Scientist: The target is DNA polymerase III subunit delta from Flavobacteriales, possibly just one domain of it: MSPVESLIKDIKNKNYKPIYFLAGDEPFFIDQVTDLLEESILPEEEKGFNQTIVYGQDVEIGQLIGMARQYPMGAEKAVVIVKEAQHLSRTIDQLEMYVNQVQESTVLIINYKGNSLDKRKKIYKVLNEKGYYHEFKKIYESEIPVWIEQKVAASQFKIEPKAKFLLTDYVGADLSRLNNELEKLFRLIISKKTSELVKITMFLS

The starting nanobody, numbered sequentially along its chain, is: EVQLVESGGGVVQPGGSLRLSCVASRIRGPPLLMAWYRQTPGNQRDWLATINIGGRTMYADSVKGRFTVSRDNAKNTVYLQMNSLRPEDTALYYCRDWLLDYWGQGTLVTVSS

The predicted pose of the binder on its target:
């Protein structure tokens, strides 16, 4: 089971960590995990007072820590999502004080896109030791056909080798675009109610 | 650092109305989650109402139907409209930035005949 699949399984089973530090240069996986957490942790009626979404350029690290420490309002959990948290990179080390003394009723989700934490620094070591750090790297173009085959199989379709390489050549390593193109093909196949066998090849040609 | 200033308190007869204001300054954008509290001498501060950035509100049972919280994000201001006031509503009224835990100094409301 891949690290991404394991993380998604835990979230679907409602086994939440107090911090999700989602780093790396593959924003598709970071966004996928964040969207799942946003859907899973709080029912919609609780989000108005217990879910906070901020952008890294609009908040200072001390303010973020203060938000994370607040108790939820009429709910068991509070959720704080920091988008574009790479804009806090100069002060991100100060998060260490929160990591060592978390508010257990808060799930703090940090989207640290583009690069990763310096693995020599204490903030990385503490996050990683506690299982709060998750790094999503760009996959190589040579790995894209395998990714496509896995995605197609998970949706209960099949794809022939020629079709997955054509799709790789057409779109490249942009997982968001690949996912969008595959979802369009799945919807088209379903709407035509055609055979489950190898229909994706026919739409690509 | 955020600074909150309440205003609009005063003396009013029972059954009367007042509108309190809370102006936030030294803040980056509109306050995300603002609350009103009140306090009588010797007691803890009582939560009254909360408003989020989108204007959704929540009220304590003791003030539902009589008090209305609203906001003007362009002015970084939150309001508490208090109607059908009772002598029991006499208190020092505070606004609070819930998420950042900043408090104002309060504004006094006295309801007496």

Colleague: All the structures and binding outcomes we discuss are computed predictions, not measurements.

Scientist: What happens with the binder replacements isoleucine 51 to proline in CDR2 and arginine 96 to lysine in CDR3?

Colleague: Neither original residue has known contacts, because the starting design cannot be placed reliably on the target. The mutant ranks worse, and its placement is also uncertain.

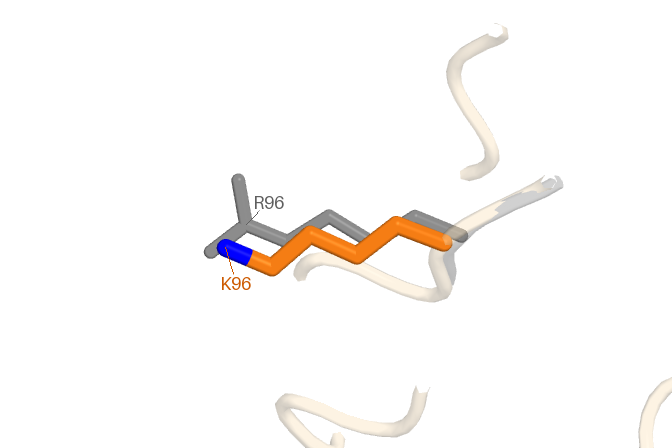
Arginine 96 to lysine, with the old side chain gray, the new one orange, and no target residue (otherwise blue) near enough to draw. Each close-up shows one of several predicted models, with close polar atoms joined by dashes; the description keeps to bonds found in a majority of the models.

Scientist: And leucine 32 to isoleucine in CDR1, with asparagine 52 to glutamine in CDR2?

Colleague: That pair is predicted to weaken binding. Both replacements are conservative, and there is no dependable pose to explain the loss.

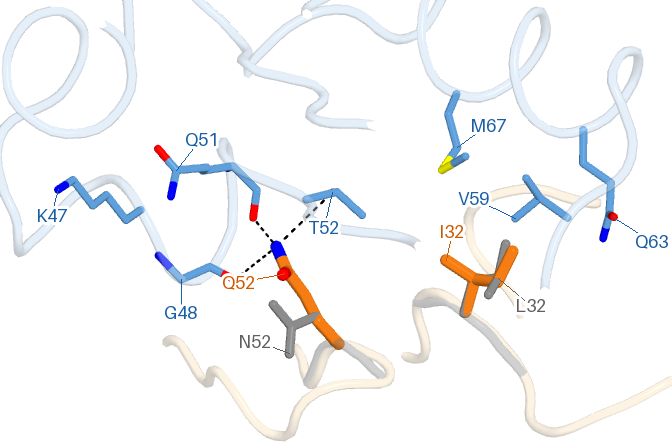
Asparagine 52 to glutamine and leucine 32 to isoleucine, with target Gly48, Val59 and Met67.

Scientist: What about threonine 50 to serine in CDR2 and leucine 99 to glutamine in CDR3?

Colleague: The mutant ranks below the start. Both replacements remove nonpolar surface, though whether that surface meets the target is unclear.

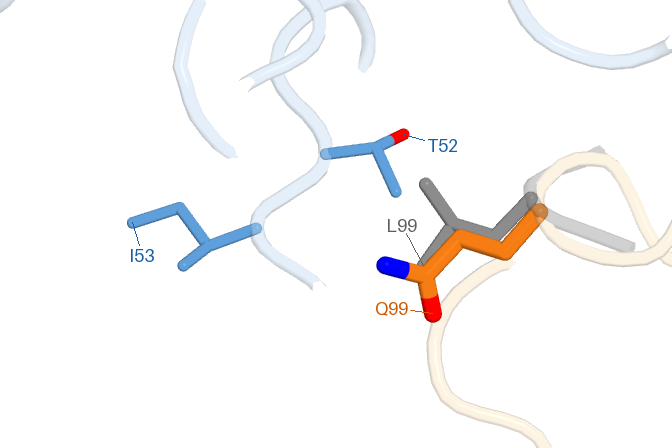
Leucine 99 to glutamine, with target Thr52 and Ile53.

Scientist: Methionine 58 to tyrosine in CDR2, with arginine 96 to leucine?

Colleague: By the model, this is less likely to bind. With a ring added and a positive charge removed, the binder still finds no definite site.

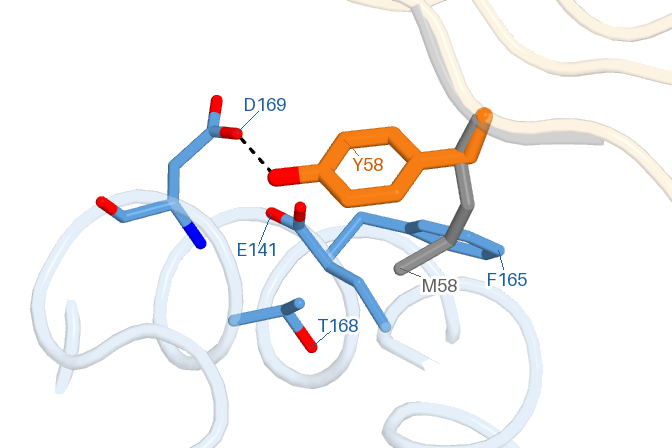
Methionine 58 to tyrosine, with target Glu141, Phe165, Thr168 and Asp169.

Scientist: How about leucine 32 to isoleucine, arginine 56 to isoleucine, tryptophan 98 to tyrosine and leucine 99 to phenylalanine?

Colleague: These span all three CDRs, and together they rank worse. No trustworthy contacts emerge to say why.

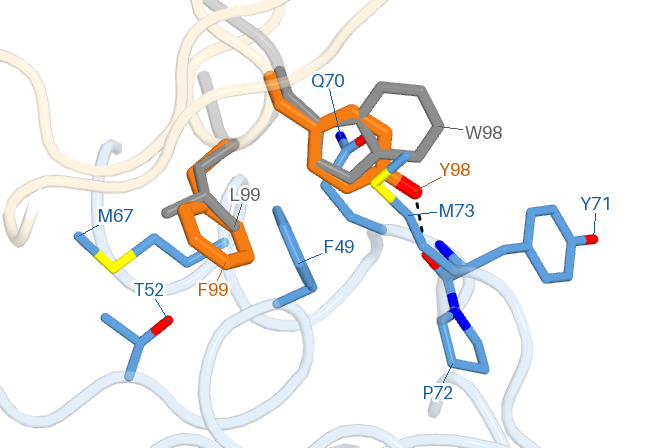
Leucine 99 to phenylalanine and tryptophan 98 to tyrosine, with target Phe49, Met67, Gln70 and Met73.

Scientist: Within CDR2, asparagine 52 to methionine and arginine 56 to threonine?

Colleague: Predicted binding weakens. The loop loses an amide and a charge, but the pose is too doubtful to blame either.

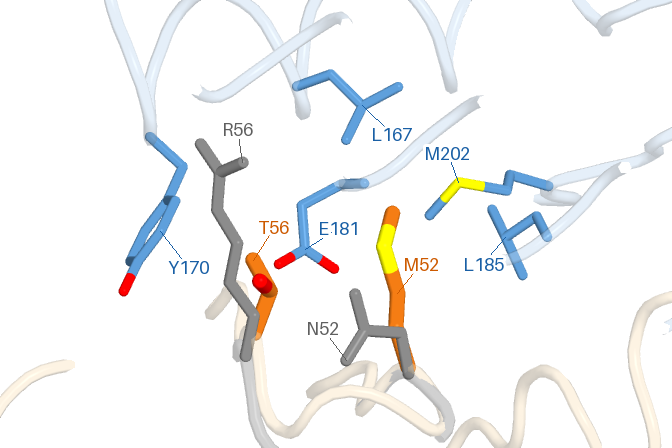
Asparagine 52 to methionine and arginine 56 to threonine, with target Leu167, Tyr170 and Glu181.

Scientist: Isoleucine 51 to asparagine, with methionine 58 to tyrosine?

Colleague: It ranks worse and has no settled pose. Position 51 usually faces a nanobody's core, so asparagine, like proline earlier, may support CDR2 poorly.

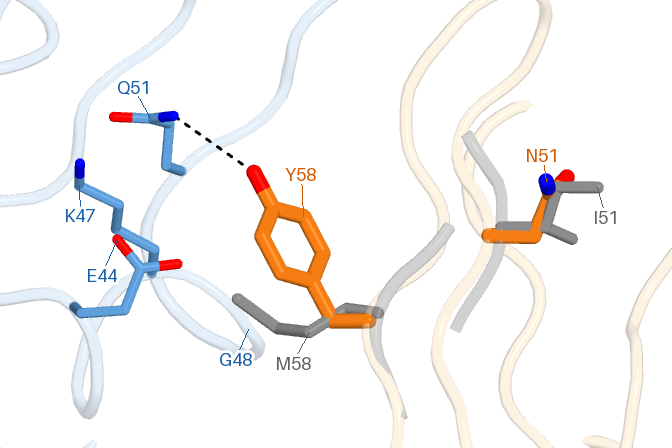
Methionine 58 to tyrosine and isoleucine 51 to asparagine, with target Glu44, Lys47, Gly48 and Gln51.

Scientist: What of leucine 32 to glycine, leucine 33 to glutamate, asparagine 52 to histidine and tryptophan 98 to aspartate?

Colleague: The model makes binding less likely. Losing three hydrophobic side chains could matter, though no reliable contacts confirm it.

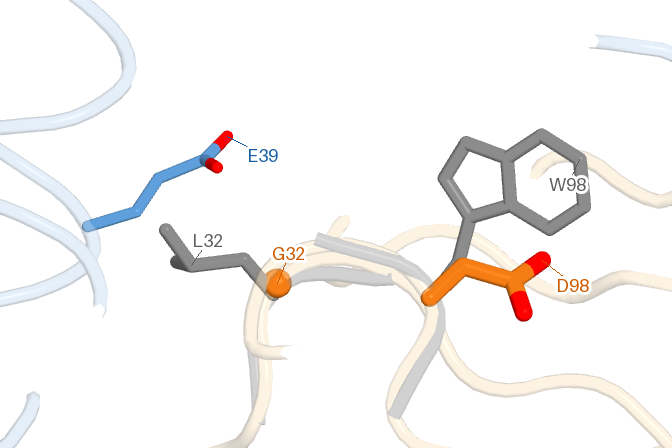
Tryptophan 98 to aspartate and leucine 32 to glycine, with target Glu39.

Scientist: Arginine 28 to lysine in CDR1, plus leucine 99 to isoleucine, leucine 100 to glutamate and aspartate 101 to serine in CDR3?

Colleague: This ranks worse, with no firm placement to interpret. The starting sequence remains the working design.

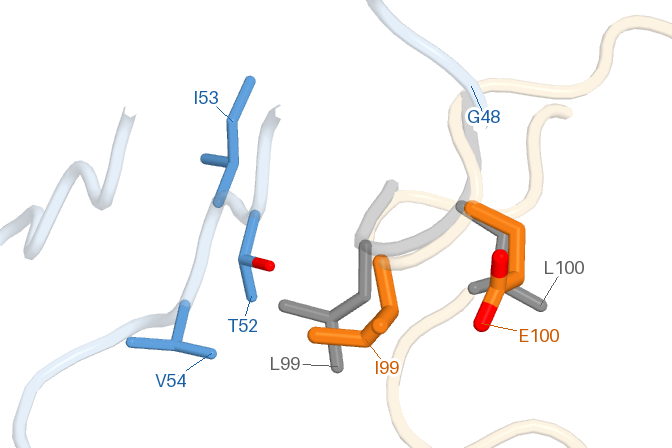
Leucine 99 to isoleucine and leucine 100 to glutamate, with target Gly48, Thr52, Ile53 and Val54.

Scientist: Glycine 29 to tyrosine in CDR1, with threonine 57 to valine in CDR2?

Colleague: The mutant ranks far better and becomes the working design. It has a credible pose, with binder Tyr29 against target Asp58 and binder Val57 just grazing target Phe49. Tyrosine offers a broad ring and a less flexible backbone than glycine, which may anchor CDR1, but neither replacement is tested alone.

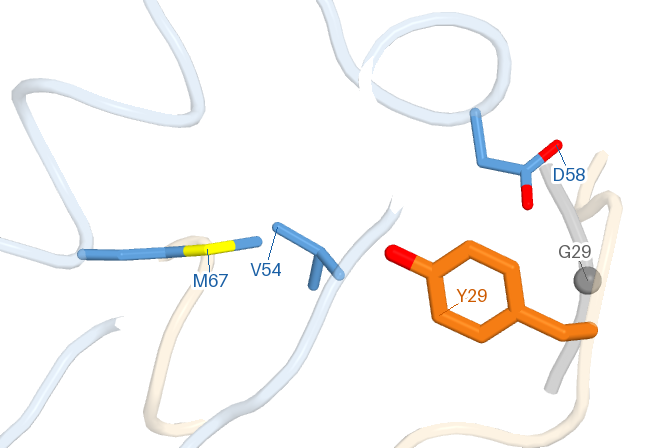
Glycine 29 to tyrosine, with target Val54, Asp58 and Met67.

Scientist: From there, arginine 28 to lysine, tyrosine 29 to histidine, arginine 56 to lysine and leucine 100 to threonine?

Colleague: Binder Arg28 hydrogen-bonds to the backbone of target Gln57 and, like Tyr29, rests against target Asp58. Binder Arg56 bonds to the backbone of target Glu45 and touches Phe49, while binder Leu100 meets target Gln63 and Met67. The mutant ranks worse. Lys56 keeps only the Phe49 contact, and the other three have no lasting partners, so these smaller side chains may lack the reach.

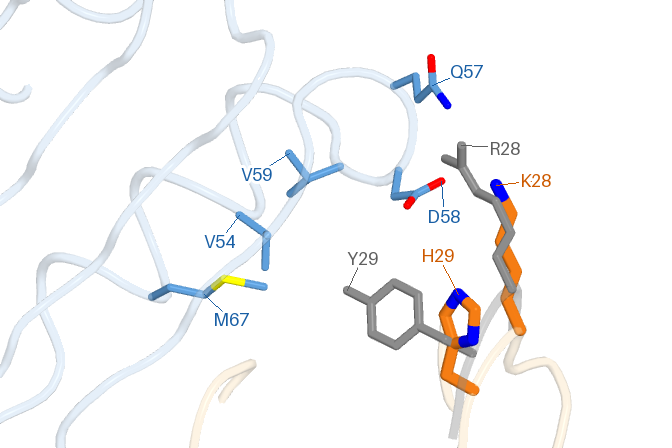
Arginine 28 to lysine and tyrosine 29 to histidine, with target Gln57, Asp58 and Val59.

Scientist: Arginine 28 to methionine and valine 57 to phenylalanine?

Colleague: In the working design, Arg28 holds target Gln57 and Asp58, and Val57 brushes target Phe49. Binding is predicted to weaken greatly, and the pose becomes unreliable. Methionine cannot donate arginine's hydrogen bond, although the bulkier residue at 57 could also be responsible.

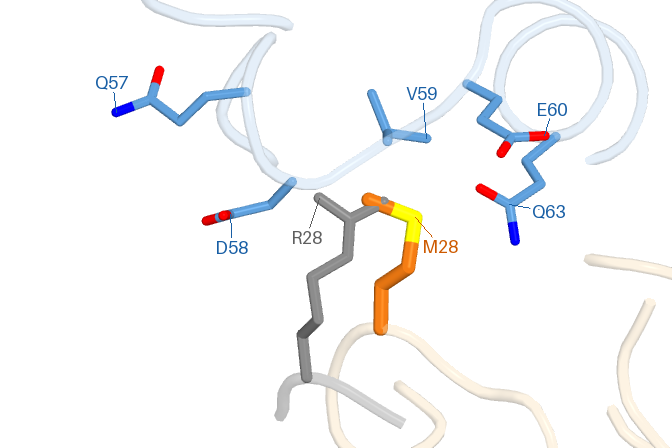
Arginine 28 to methionine, with target Gln57, Asp58 and Glu60.

Scientist: Leucine 32 to phenylalanine and leucine 33 to phenylalanine?

Colleague: Binder Leu32 lightly touches target Thr52 and Val54, and Leu33 lies against target Phe49. By the model, the mutant is far less likely to bind, and it loses its defined placement. Both positions stay hydrophobic, which suggests a problem of size or shape.

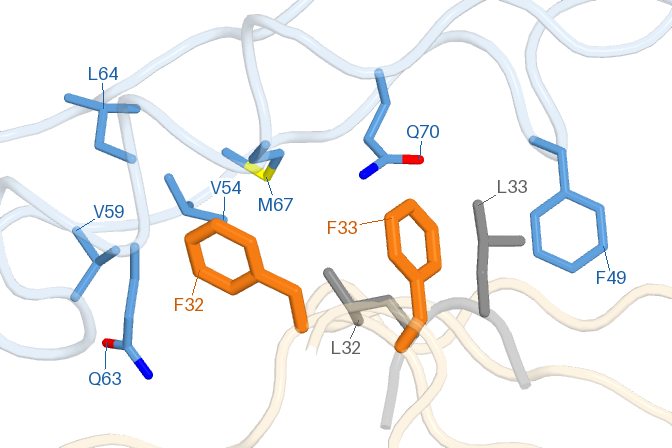
Leucine 33 to phenylalanine and leucine 32 to phenylalanine, with target Phe49, Val54 and Met67.

Scientist: Arginine 28 to glutamine, with leucine 99 to isoleucine?

Colleague: Arg28 has its bond to target Gln57, and binder Leu99 sits against target Thr52. This ranks far worse, leaving no dependable pose. Glutamine, like lysine and methionine, may be a poor substitute for arginine's long reach and flat guanidinium group, but the isoleucine's share is unknown.

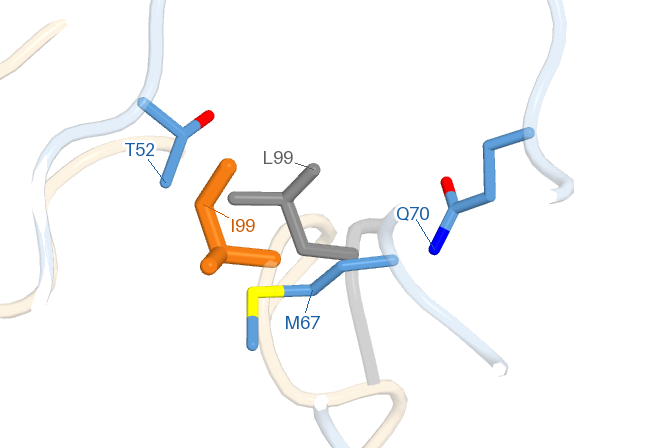
Leucine 99 to isoleucine, with target Thr52, Met67 and Gln70.

Scientist: Leucine 32 to tyrosine, threonine 50 to valine, arginine 96 to lysine and leucine 99 to phenylalanine?

Colleague: Binder Thr50 contacts target Phe49 and Met73, and Leu99 contacts target Thr52. Leu32 only skims target Thr52 and Val54, as Arg96 does target Gln70. Predicted binding falls sharply, and the placement turns uncertain. Two new rings might crowd the interface, but the four effects cannot be separated.

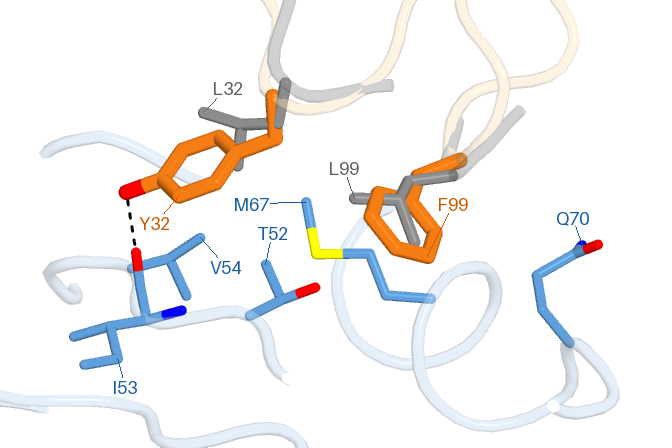
Leucine 99 to phenylalanine and leucine 32 to tyrosine, with target Thr52, Val54, Met67 and Gln70.

Scientist: Asparagine 52 to threonine and methionine 58 to valine?

Colleague: Both binder residues lean on target Phe49. Asn52 also hydrogen-bonds to the backbone of target Gly48, and Met58 reaches target Met73. The mutant ranks far worse and cannot be placed with confidence. Shorter, beta-branched side chains plausibly miss those partners.

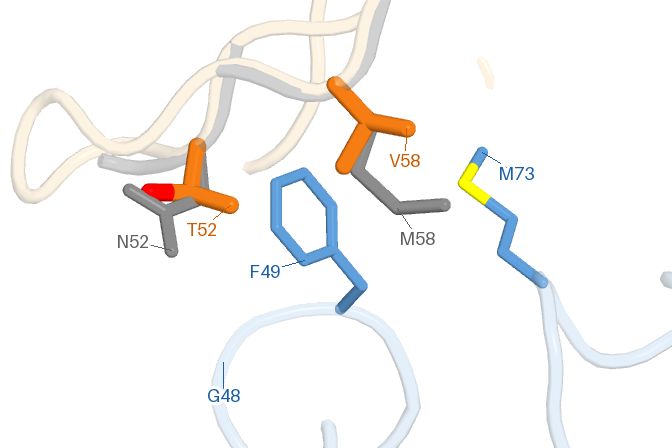
Asparagine 52 to threonine and methionine 58 to valine, with target Gly48, Phe49 and Met73.

Scientist: Arginine 56 to tyrosine, methionine 58 to tyrosine, tryptophan 98 to proline and leucine 99 to isoleucine?

Colleague: Beforehand, binder Arg56 engages target Glu45 and Phe49, Met58 spans target Phe49 and Met73, Trp98 touches target Met73, and Leu99 meets target Thr52. The mutant is far more likely to bind, by the model, and becomes the working design.

The pose shifts. Tyr56 lies against target Gly48 and Phe49, and Tyr58 covers target Phe49, Met73 and Gly74. Pro98 scarcely reaches target Gln70, while Ile99 settles against target Gly66, Met67 and Gln70. Binder Tyr29 gains contacts with target Gln57 and Val59, including a hydrogen bond to the Gln57 backbone. In exchange, binder Leu33, Thr50 and Leu100 lose target Phe49, Met73 and Gln63, respectively.

Flat rings probably suit target loops where glycines leave the backbone accessible. Yet Tyr58 and Ile99 also appear in losing mutants, so any benefit from them seems to depend on the surrounding sequence.

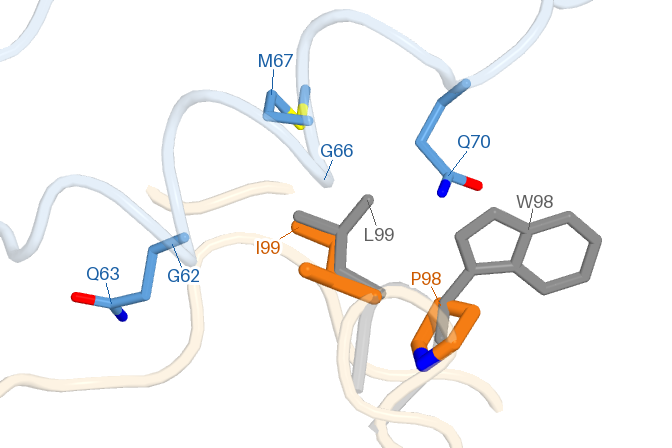
Leucine 99 to isoleucine and tryptophan 98 to proline, with target Gly66, Met67 and Gln70.

Scientist: Threonine 50 to alanine and glycine 54 to asparagine, both in CDR2?

Colleague: Binder Thr50 touches target Phe49, while Gly54 has no consistent partner. The pair is predicted to strengthen binding, and both replacements are kept. Ala50 retains the Phe49 contact, Asn54 hydrogen-bonds to the backbone of target Ile53 in a strand, and binder Leu33 regains Phe49. The new bond or a closer fit around that ring could explain the gain. Small size at 50 is no guarantee, since the earlier serine mutant ranks worse.

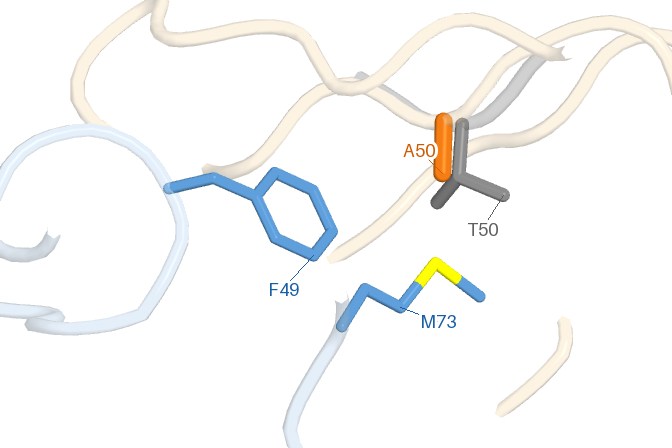
Threonine 50 to alanine, with target Phe49 and Met73.

Scientist: Which design is best overall?

Colleague: This one, which carries Tyr29, Ala50, Asn54, Tyr56, Val57, Tyr58, Pro98 and Ile99. It ranks far better than the start, and its interface is confidently predicted: EVQLVESGGGVVQPGGSLRLSCVASRIRYPPLLMAWYRQTPGNQRDWLAAININGYVYYADSVKGRFTVSRDNAKNTVYLQMNSLRPEDTALYYCRDPILDYWGQGTLVTVSS

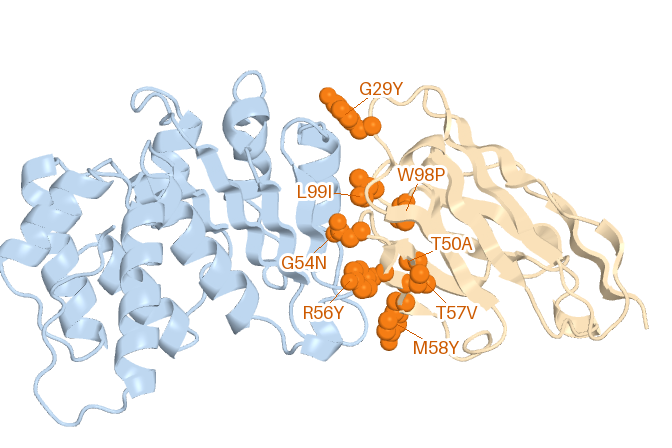
The final complex, with the target pale blue, the binder pale orange and side chains that differ from the start as orange spheres.

Scientist: So what does this target want from a binder?

Colleague: The predictions favor enclosing target Phe49 and Met73 in nonpolar and aromatic surface. Binder Leu33, Ala50, Tyr56 and Tyr58 surround the phenylalanine, while Tyr58 and framework Trp47 cover the methionine. Alongside them, short amides suit the target's backbone: binder Asn52 bonds to Gly48 and Phe49, and binder Asn54 to Ile53.

They also favor a tyrosine at binder position 29, lying along the target loop from Gln57 to Glu60. Aliphatic side chains at binder positions 32, 33 and 99 meet the target's helix around Met67, and the backbone of binder Pro30 bonds to target Gln63.

They disfavor rings at binder positions 32 and 33, valine at 58, polar residues at 100, and replacing Ile51, Asn52 or Arg28, although that arginine is not among the main final contacts. Every mutant combines replacements, so each of these cautions is an inference from a group.